Engineer: A tryptophan in a proline-rich loop marks this site, beside a leucine-rich helix edged with arginines. The target is a DUF1285 domain-containing protein from Oceanospirillales.

Its sequence is: MLNLESIGRELPPGQPFRRPPTERWQPEHCGDIDIRIDAQGQWFHEGLPIRRAGLLRLLASVLVREEGNYWLKTPVEKMRIQVDDAPFVVQELNRTDTGVAMVTNVGEVLALSSPWTLQEDPDGELRPWIALTDTLGARLSRNLFYHLSHEAVNQTPDASSGDILYWPAGGQQWPLGRL

The starting minibinder, 67 residues long, is: MIDEYDKELLEILLKLFLYRPNKKEFRKFLFEFDDVLKEFGEDVIDILKEHGFSDEDIEEVKKVIKR

Predicted starting complex, target first:
Amino acid sequence: MLNLESIGRELPPGQPFRRPPTERWQPEHCGDIDIRIDAQGQWFHEGLPIRRAGLLRLLASVLVREEGNYWLKTPVEKMRIQVDDAPFVVQELNRTDTGVAMVTNVGEVLALSSPWTLQEDPDGELRPWIALTDTLGARLSRNLFYHLSHEAVNQTPDASSGDILYWPAGGQQWPLGRL
Amino acid sequence: MIDEYDKELLEILLKLFLYRPNKKEFRKFLFEFDDVLKEFGEDVIDILKEHGFSDEDIEEVKKVIKR
């Protein structure tokens, strides 16, 4: 059984989950596949939830964003999919000896070392956006966002700087949004 | 057992096996996704056979599934 602290200590900043070298592929064929990732990070194929966790992780490993579209990319083809907001959703943020570890909706554990900004979500609210790669990002799950907001308000008197609430972790202040 | 929706998705993933510059890289790809291979078990083997993968490649996949 792997020790979670050992896993967190071995994840260098910016080290993503292991992926195929999608940047080396120049597929001749482009198409579409009826796959949608909703704003909560649930994947659907032809309107039905994809439930097999291993399959989700593998599909996510070939997910790329190129020229404003999201694709599942292979050496011979790439297939456009629909992404309602972000392609990834962070479900947990865990403080570690070396910083903060993220757990995504597809089960990957990553160190939080990436740009974290506020960006408008589909409802027009400024909410966190965590860059996972140069082109792929993540939102916080609804439950995680409210948990962190509650923690920030209770632990920091006058937690807002003006109208922005911040979550303190890993020696930094991470913006959550407007109160 | 694999349903028709999962089969289309798994066939997309099998196209990743077309990328293997050498046997060592092929094994690395298989180990990265050994949980997926184990979950689908013989269904993966059947699909590899349908797509004409060599007996040698199929044996490598079987080794990972048994690991």

Analyst: That tryptophan is the target's Trp25, and the binder meets the site mainly with its first two helices. All structures and binding effects here are computed predictions, not laboratory measurements.

Engineer: The starting design is our incumbent, the best so far. Verdict on F33E?

Analyst: Predicted to be detrimental. The binder's Phe33, in helix 2, rests against the target's Pro20 and Leu58. With glutamate, no reliable bound arrangement emerges, probably because a charge is a poor substitute for a ring on that nonpolar surface.

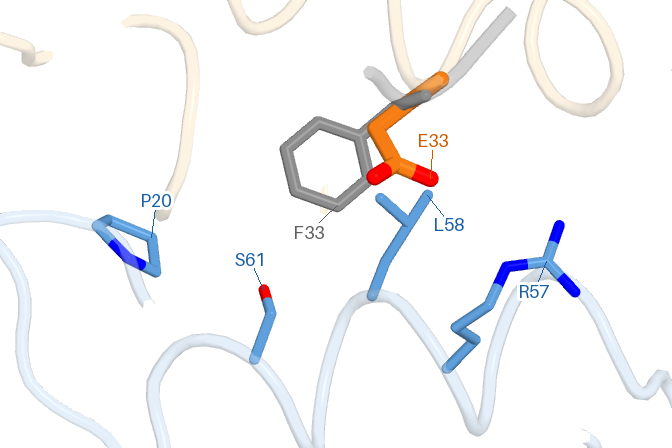
F33E near the target's Pro20, Arg57, Leu58 and Ser61, with the old side chain gray, the new one orange and target residues blue. In every panel, a dashed line is a polar contact in that particular model; the discussion ignores those that don't recur across predictions.

Engineer: If the incumbent acquires L13M and F33H, which way does binding move?

Analyst: Downward, the prediction says. The binder's Leu13, in helix 1, shares the target's Leu58 with Phe33, and the variant's placement is uncertain. Histidine keeps a ring but is smaller and more polar, which may hurt, though this step cannot separate the changes.

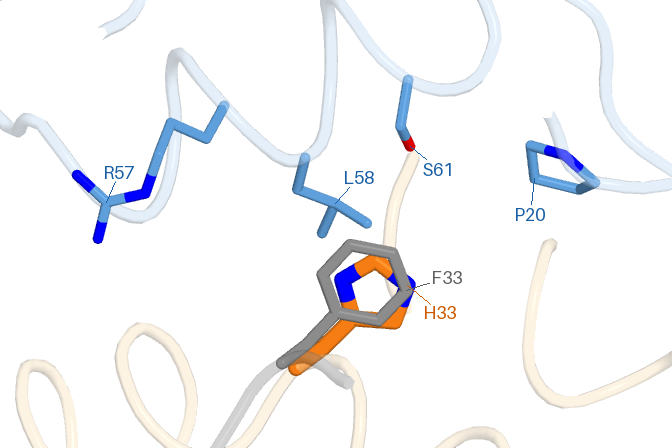
F33H with the target's Pro20, Arg57, Leu58 and Ser61.

Engineer: What is the expected binding outcome of L16V?

Analyst: Probably improved binding. In helix 1, leucine touches the target's Trp25, Val62 and Thr74, whereas valine keeps Trp25 and reaches Pro20. Elsewhere, the binder's Glu8, Lys15 and Phe40 lose packing against the target's His45, Glu77 and Leu55, respectively. A shorter hydrophobic side chain may seat better against the loop, but the contacts alone don't explain the gain. L16V joins the incumbent.

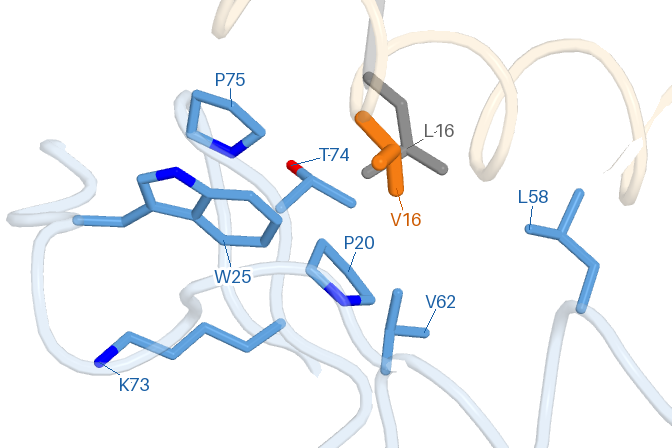
L16V among the target's Pro20, Trp25, Val62 and Thr74.

Engineer: Is binding gained or reduced with L9I and E11L?

Analyst: Reduced, as modelled. The binder's Leu9, in helix 1, nestles against the target's His45, Ile50 and Leu55, while Glu11 has no lasting partner. The variant has no dependable docking position. Either altered branching at the interface or the lost charge could be responsible.

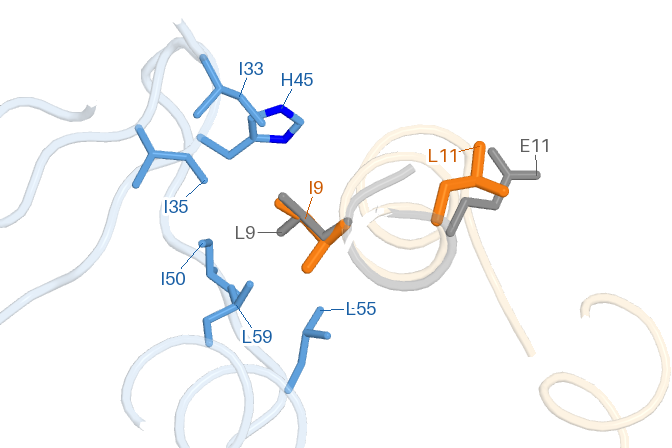
L9I and E11L, shown with the target's His45, Ile50, Leu55 and Leu59.

Engineer: After F33E on the incumbent with Val16, does the binder bind more or less avidly?

Analyst: Far less avidly, by prediction. Here the binder's Phe33 lies against the target's Arg57, Leu58 and Ser61. Glutamate might in principle pair with that arginine, but no convincing complex forms, suggesting that the ring's broad nonpolar surface matters more.

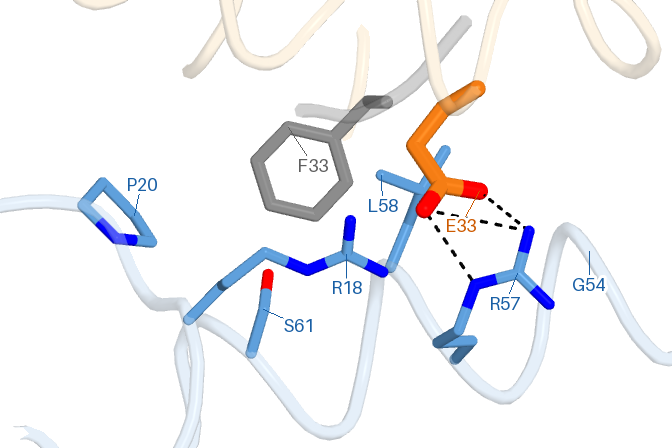
F33E beside the target's Pro20, Arg57, Leu58 and Ser61.

Engineer: Verdict on E8A?

Analyst: Computed as detrimental. The binder's Glu8, in helix 1, sits near the target's Glu46. Alanine removes that like-charge pairing, yet the binder's placement becomes unreliable. Glu8 hydrogen-bonds to the target's His45 in the starting design, so its polar reach may be useful, but the incumbent's contacts don't account for the loss.

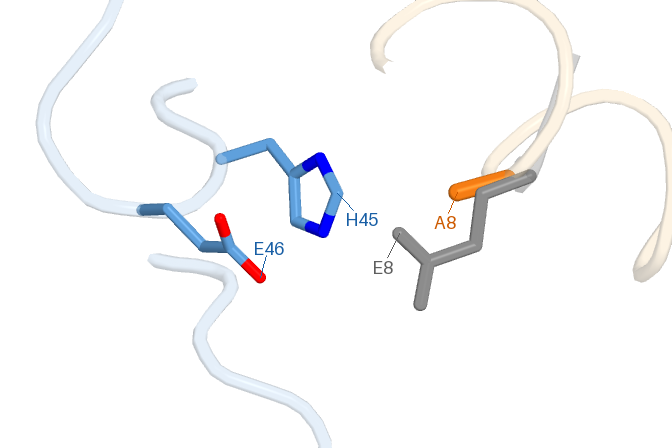
E8A next to the target's His45 and Glu46.

Engineer: Suppose the incumbent takes L9I and F17I. Where does binding go?

Analyst: Sharply downward, in the prediction. The binder's Leu9 contacts the target's His45, Ile50 and Leu55, while Phe17, also in helix 1, has no stable contact across the interface. The variant cannot be placed with confidence. Phe17 might support the binder's own fold, but neither change is tested alone.

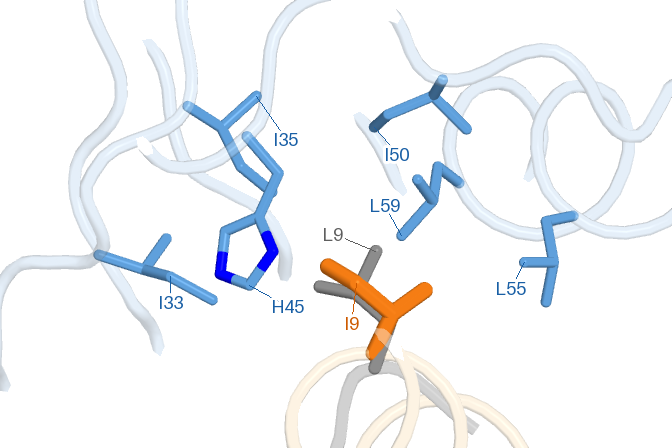
L9I with the target's His45, Ile50, Leu55 and Leu59.

Engineer: What should we expect from I2F?

Analyst: Probably unchanged binding, according to the model. The binder's Ile2, in the opening loop, only grazes the target's Arg52, and phenylalanine finds no regular partner. Extra bulk seems to have little to grip here, so the incumbent stays.

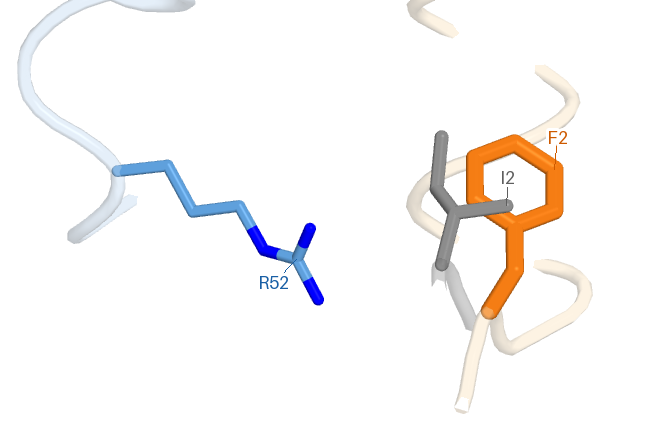
I2F near the target's Arg52.

Engineer: Do Y19R and F31Y gain binding or reduce it?

Analyst: They are predicted to reduce it. The binder's Tyr19, in the loop after helix 1, leans on the target's Pro21 and Trp25 and hydrogen-bonds to its Arg24. The binder's Phe31, in helix 2, touches the target's Arg9. The variant settles into no clear position. Placing arginine near Arg24 could cause repulsion, though the added hydroxyl at position 31 may also contribute.

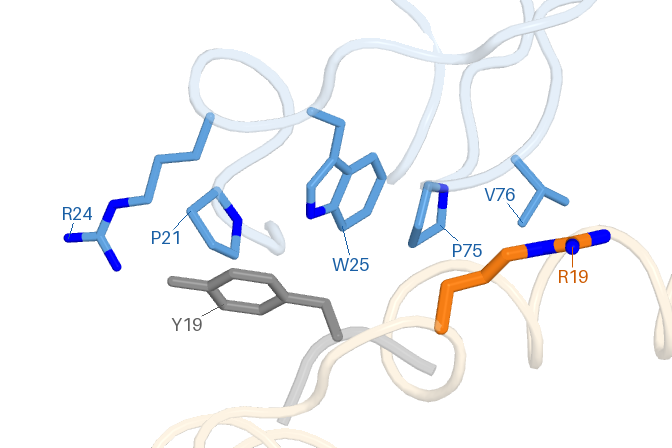
Y19R, with the variant laid onto the earlier design's pose, near the target's Pro21, Arg24 and Trp25.

Engineer: After Y19L, is binding more or less avid?

Analyst: Much less avid, the model suggests, and the bound arrangement is again uncertain. Leucine stays hydrophobic but lacks both the flat ring that meets the target's Pro21 and Trp25 and the hydroxyl available to Arg24. Hydrophobicity alone appears insufficient here.

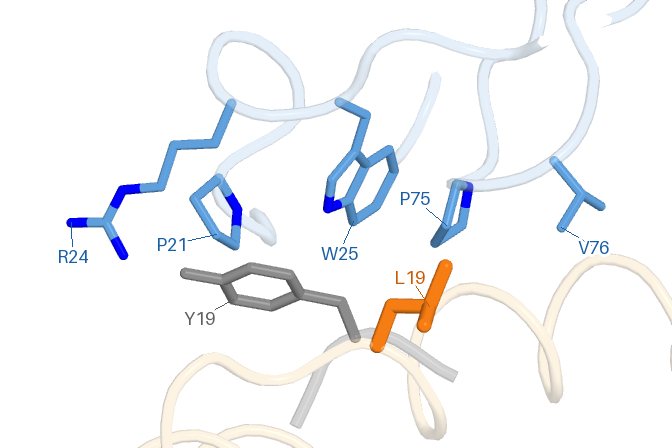
Y19L, with the variant laid onto the earlier design's pose, beside the target's Pro21, Arg24 and Trp25.

Engineer: Verdict on L13M by itself?

Analyst: Predicted to be neutral. Methionine covers the target's Leu58 and Leu59 as leucine does, although the binder's Phe29 loses touch with the target's Pro21. Either nonpolar chain seems to suit. That casts suspicion on F33H in the earlier pair, albeit on a different background. The incumbent keeps Leu13.

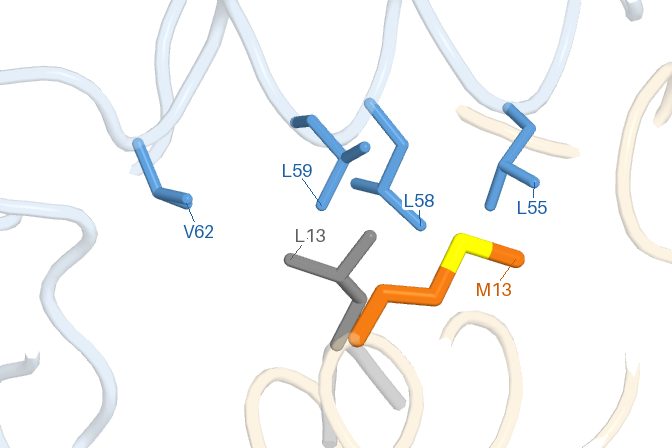
L13M among the target's Leu55, Leu58, Leu59 and Val62.

Engineer: If the incumbent acquires F31E, which direction does binding take?

Analyst: Downward, by the computed result. The binder's Phe31 lies against the target's Arg9, while glutamate makes no lasting contact despite its opposite charge. An aromatic face can pack along an arginine side chain, and that may be worth more than a possible salt bridge.

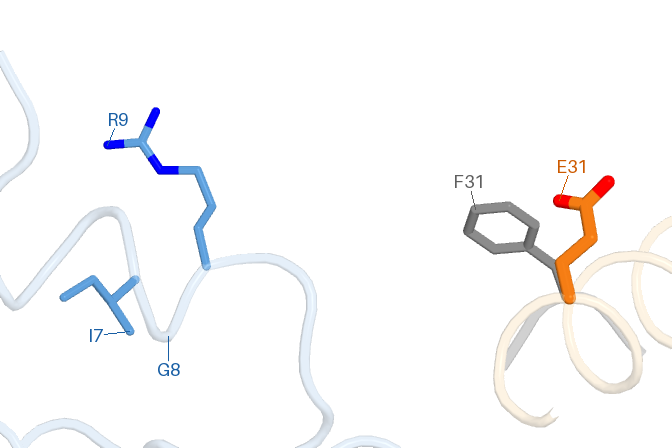
F31E with the target's Ile7, Gly8 and Arg9.

Engineer: What is the expected outcome of E42Q?

Analyst: Probably improved binding. Neither side chain at this helix 3 position holds a contact with the target. Elsewhere, the binder's Leu10 gains the target's Leu55, and Phe40 gains Gly54 and Leu55, while Val16 loses the target's Pro20. Removing a charge may subtly adjust the binder's helices, but the contacts don't reveal the mechanism. E42Q is carried forward.

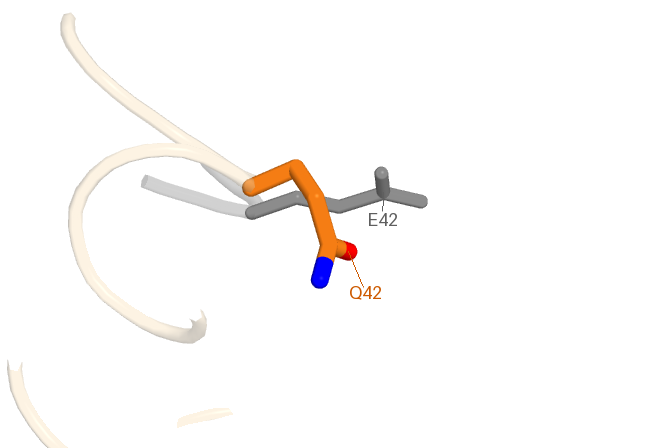
E42Q, with no target residue close enough to be drawn.

Engineer: Is binding gained or reduced with L9I and I47L?

Analyst: Gained, and by a large predicted margin. The binder's Ile9 keeps leucine's contacts with the target's His45, Ile50 and Leu55 and adds Leu59. Position 47, in helix 3, has no regular target contact before or after. The target's His45 gains hydrogen bonds with the binder's Glu8 and Tyr5, the latter through backbone, plus packing from Tyr5. Meanwhile the binder's Leu13 and Val36 lose the target's Leu59 and Leu58, respectively, and Tyr19 loses its bond to the target's Arg24.

Both changes enter the incumbent, and neither can take sole credit. L9I also appears in the earlier losing pairs, so its effect may depend on context, or its partners there may be to blame.

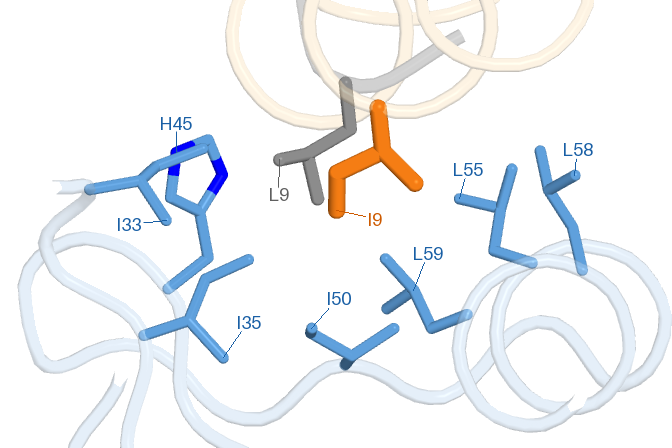
L9I among the target's His45, Ile50, Leu55 and Leu59.

Engineer: After F33E on this incumbent, does the binder hold more or less avidly?

Analyst: Far less avidly, as predicted. The binder's Phe33 now spans the target's Pro20, Arg57, Leu58 and Ser61, linking loop and helix. Glutamate leaves no trustworthy bound arrangement, so the accumulated changes apparently cannot compensate for the ring.

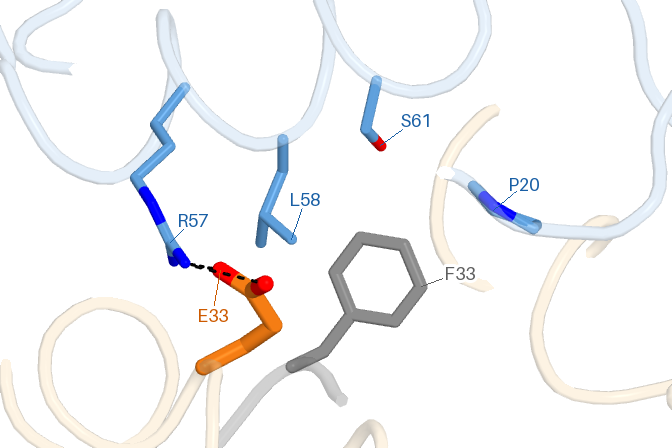
F33E against the target's Pro20, Arg57, Leu58 and Ser61.

Engineer: Verdict on E4K together with F33E?

Analyst: Strongly detrimental in the prediction. Position 4, in helix 1, has no persistent target contact with either charge. The binder shifts, and its Glu33 touches the target's Gly54 in place of the ring's former partners. Its Leu13, Val16 and Tyr19 pick up the target's Leu59, Val62 and Val76, respectively, but its Asp6 and Leu10 leave the target's Leu55, and Ile12 leaves Met79. F33E loses heavily alone, making it the likely cause.

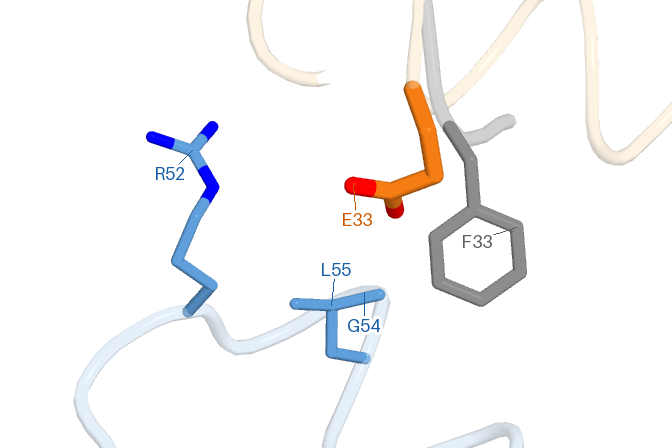
F33E, with the old binder laid onto the new pose, near the target's Arg52, Gly54 and Leu55.

Engineer: Which design comes out best overall?

Analyst: The one carrying L9I, L16V, E42Q and I47L. It is predicted to bind far better than the start, with a confidently modelled interface.

Its sequence is: MIDEYDKEILEILLKVFLYRPNKKEFRKFLFEFDDVLKEFGQDVIDLLKEHGFSDEDIEEVKKVIKR

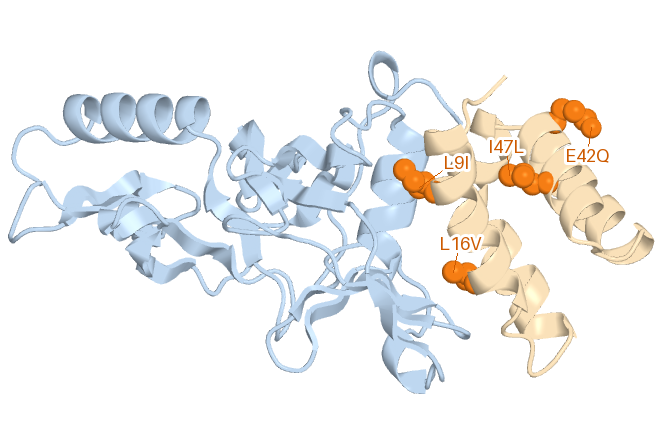
The whole final complex, with the target pale blue, the binder pale orange and side chains that differ from the start as orange spheres.

Engineer: So what does this target want from a binder?

Analyst: The predictions favor aromatic rings at binder positions 33 and 19: phenylalanine across the target's Pro20 and Leu58, and tyrosine against its Pro21 and Trp25. Helix 1 supplies nonpolar packing, with valine at 16 beside the target's Trp25, leucine or methionine at 13 on its Leu58, and isoleucine at 9 against its Ile50, Leu55 and Leu59. That isoleucine is favored together with the binder's Leu47, and Gln42 also helps without touching the target.

Around this core, the binder's Tyr5 and Glu8 engage the target's His45. The binder's Lys15, Asp35 and Glu39 form salt bridges with the target's Glu77, Arg57 and Arg52, respectively, though no step tests those pairs. The predictions argue against trading the binder's Phe33 or Phe31 for glutamate merely because an arginine is near, replacing its Tyr19 with leucine, or trimming its Glu8 to alanine to escape a like charge.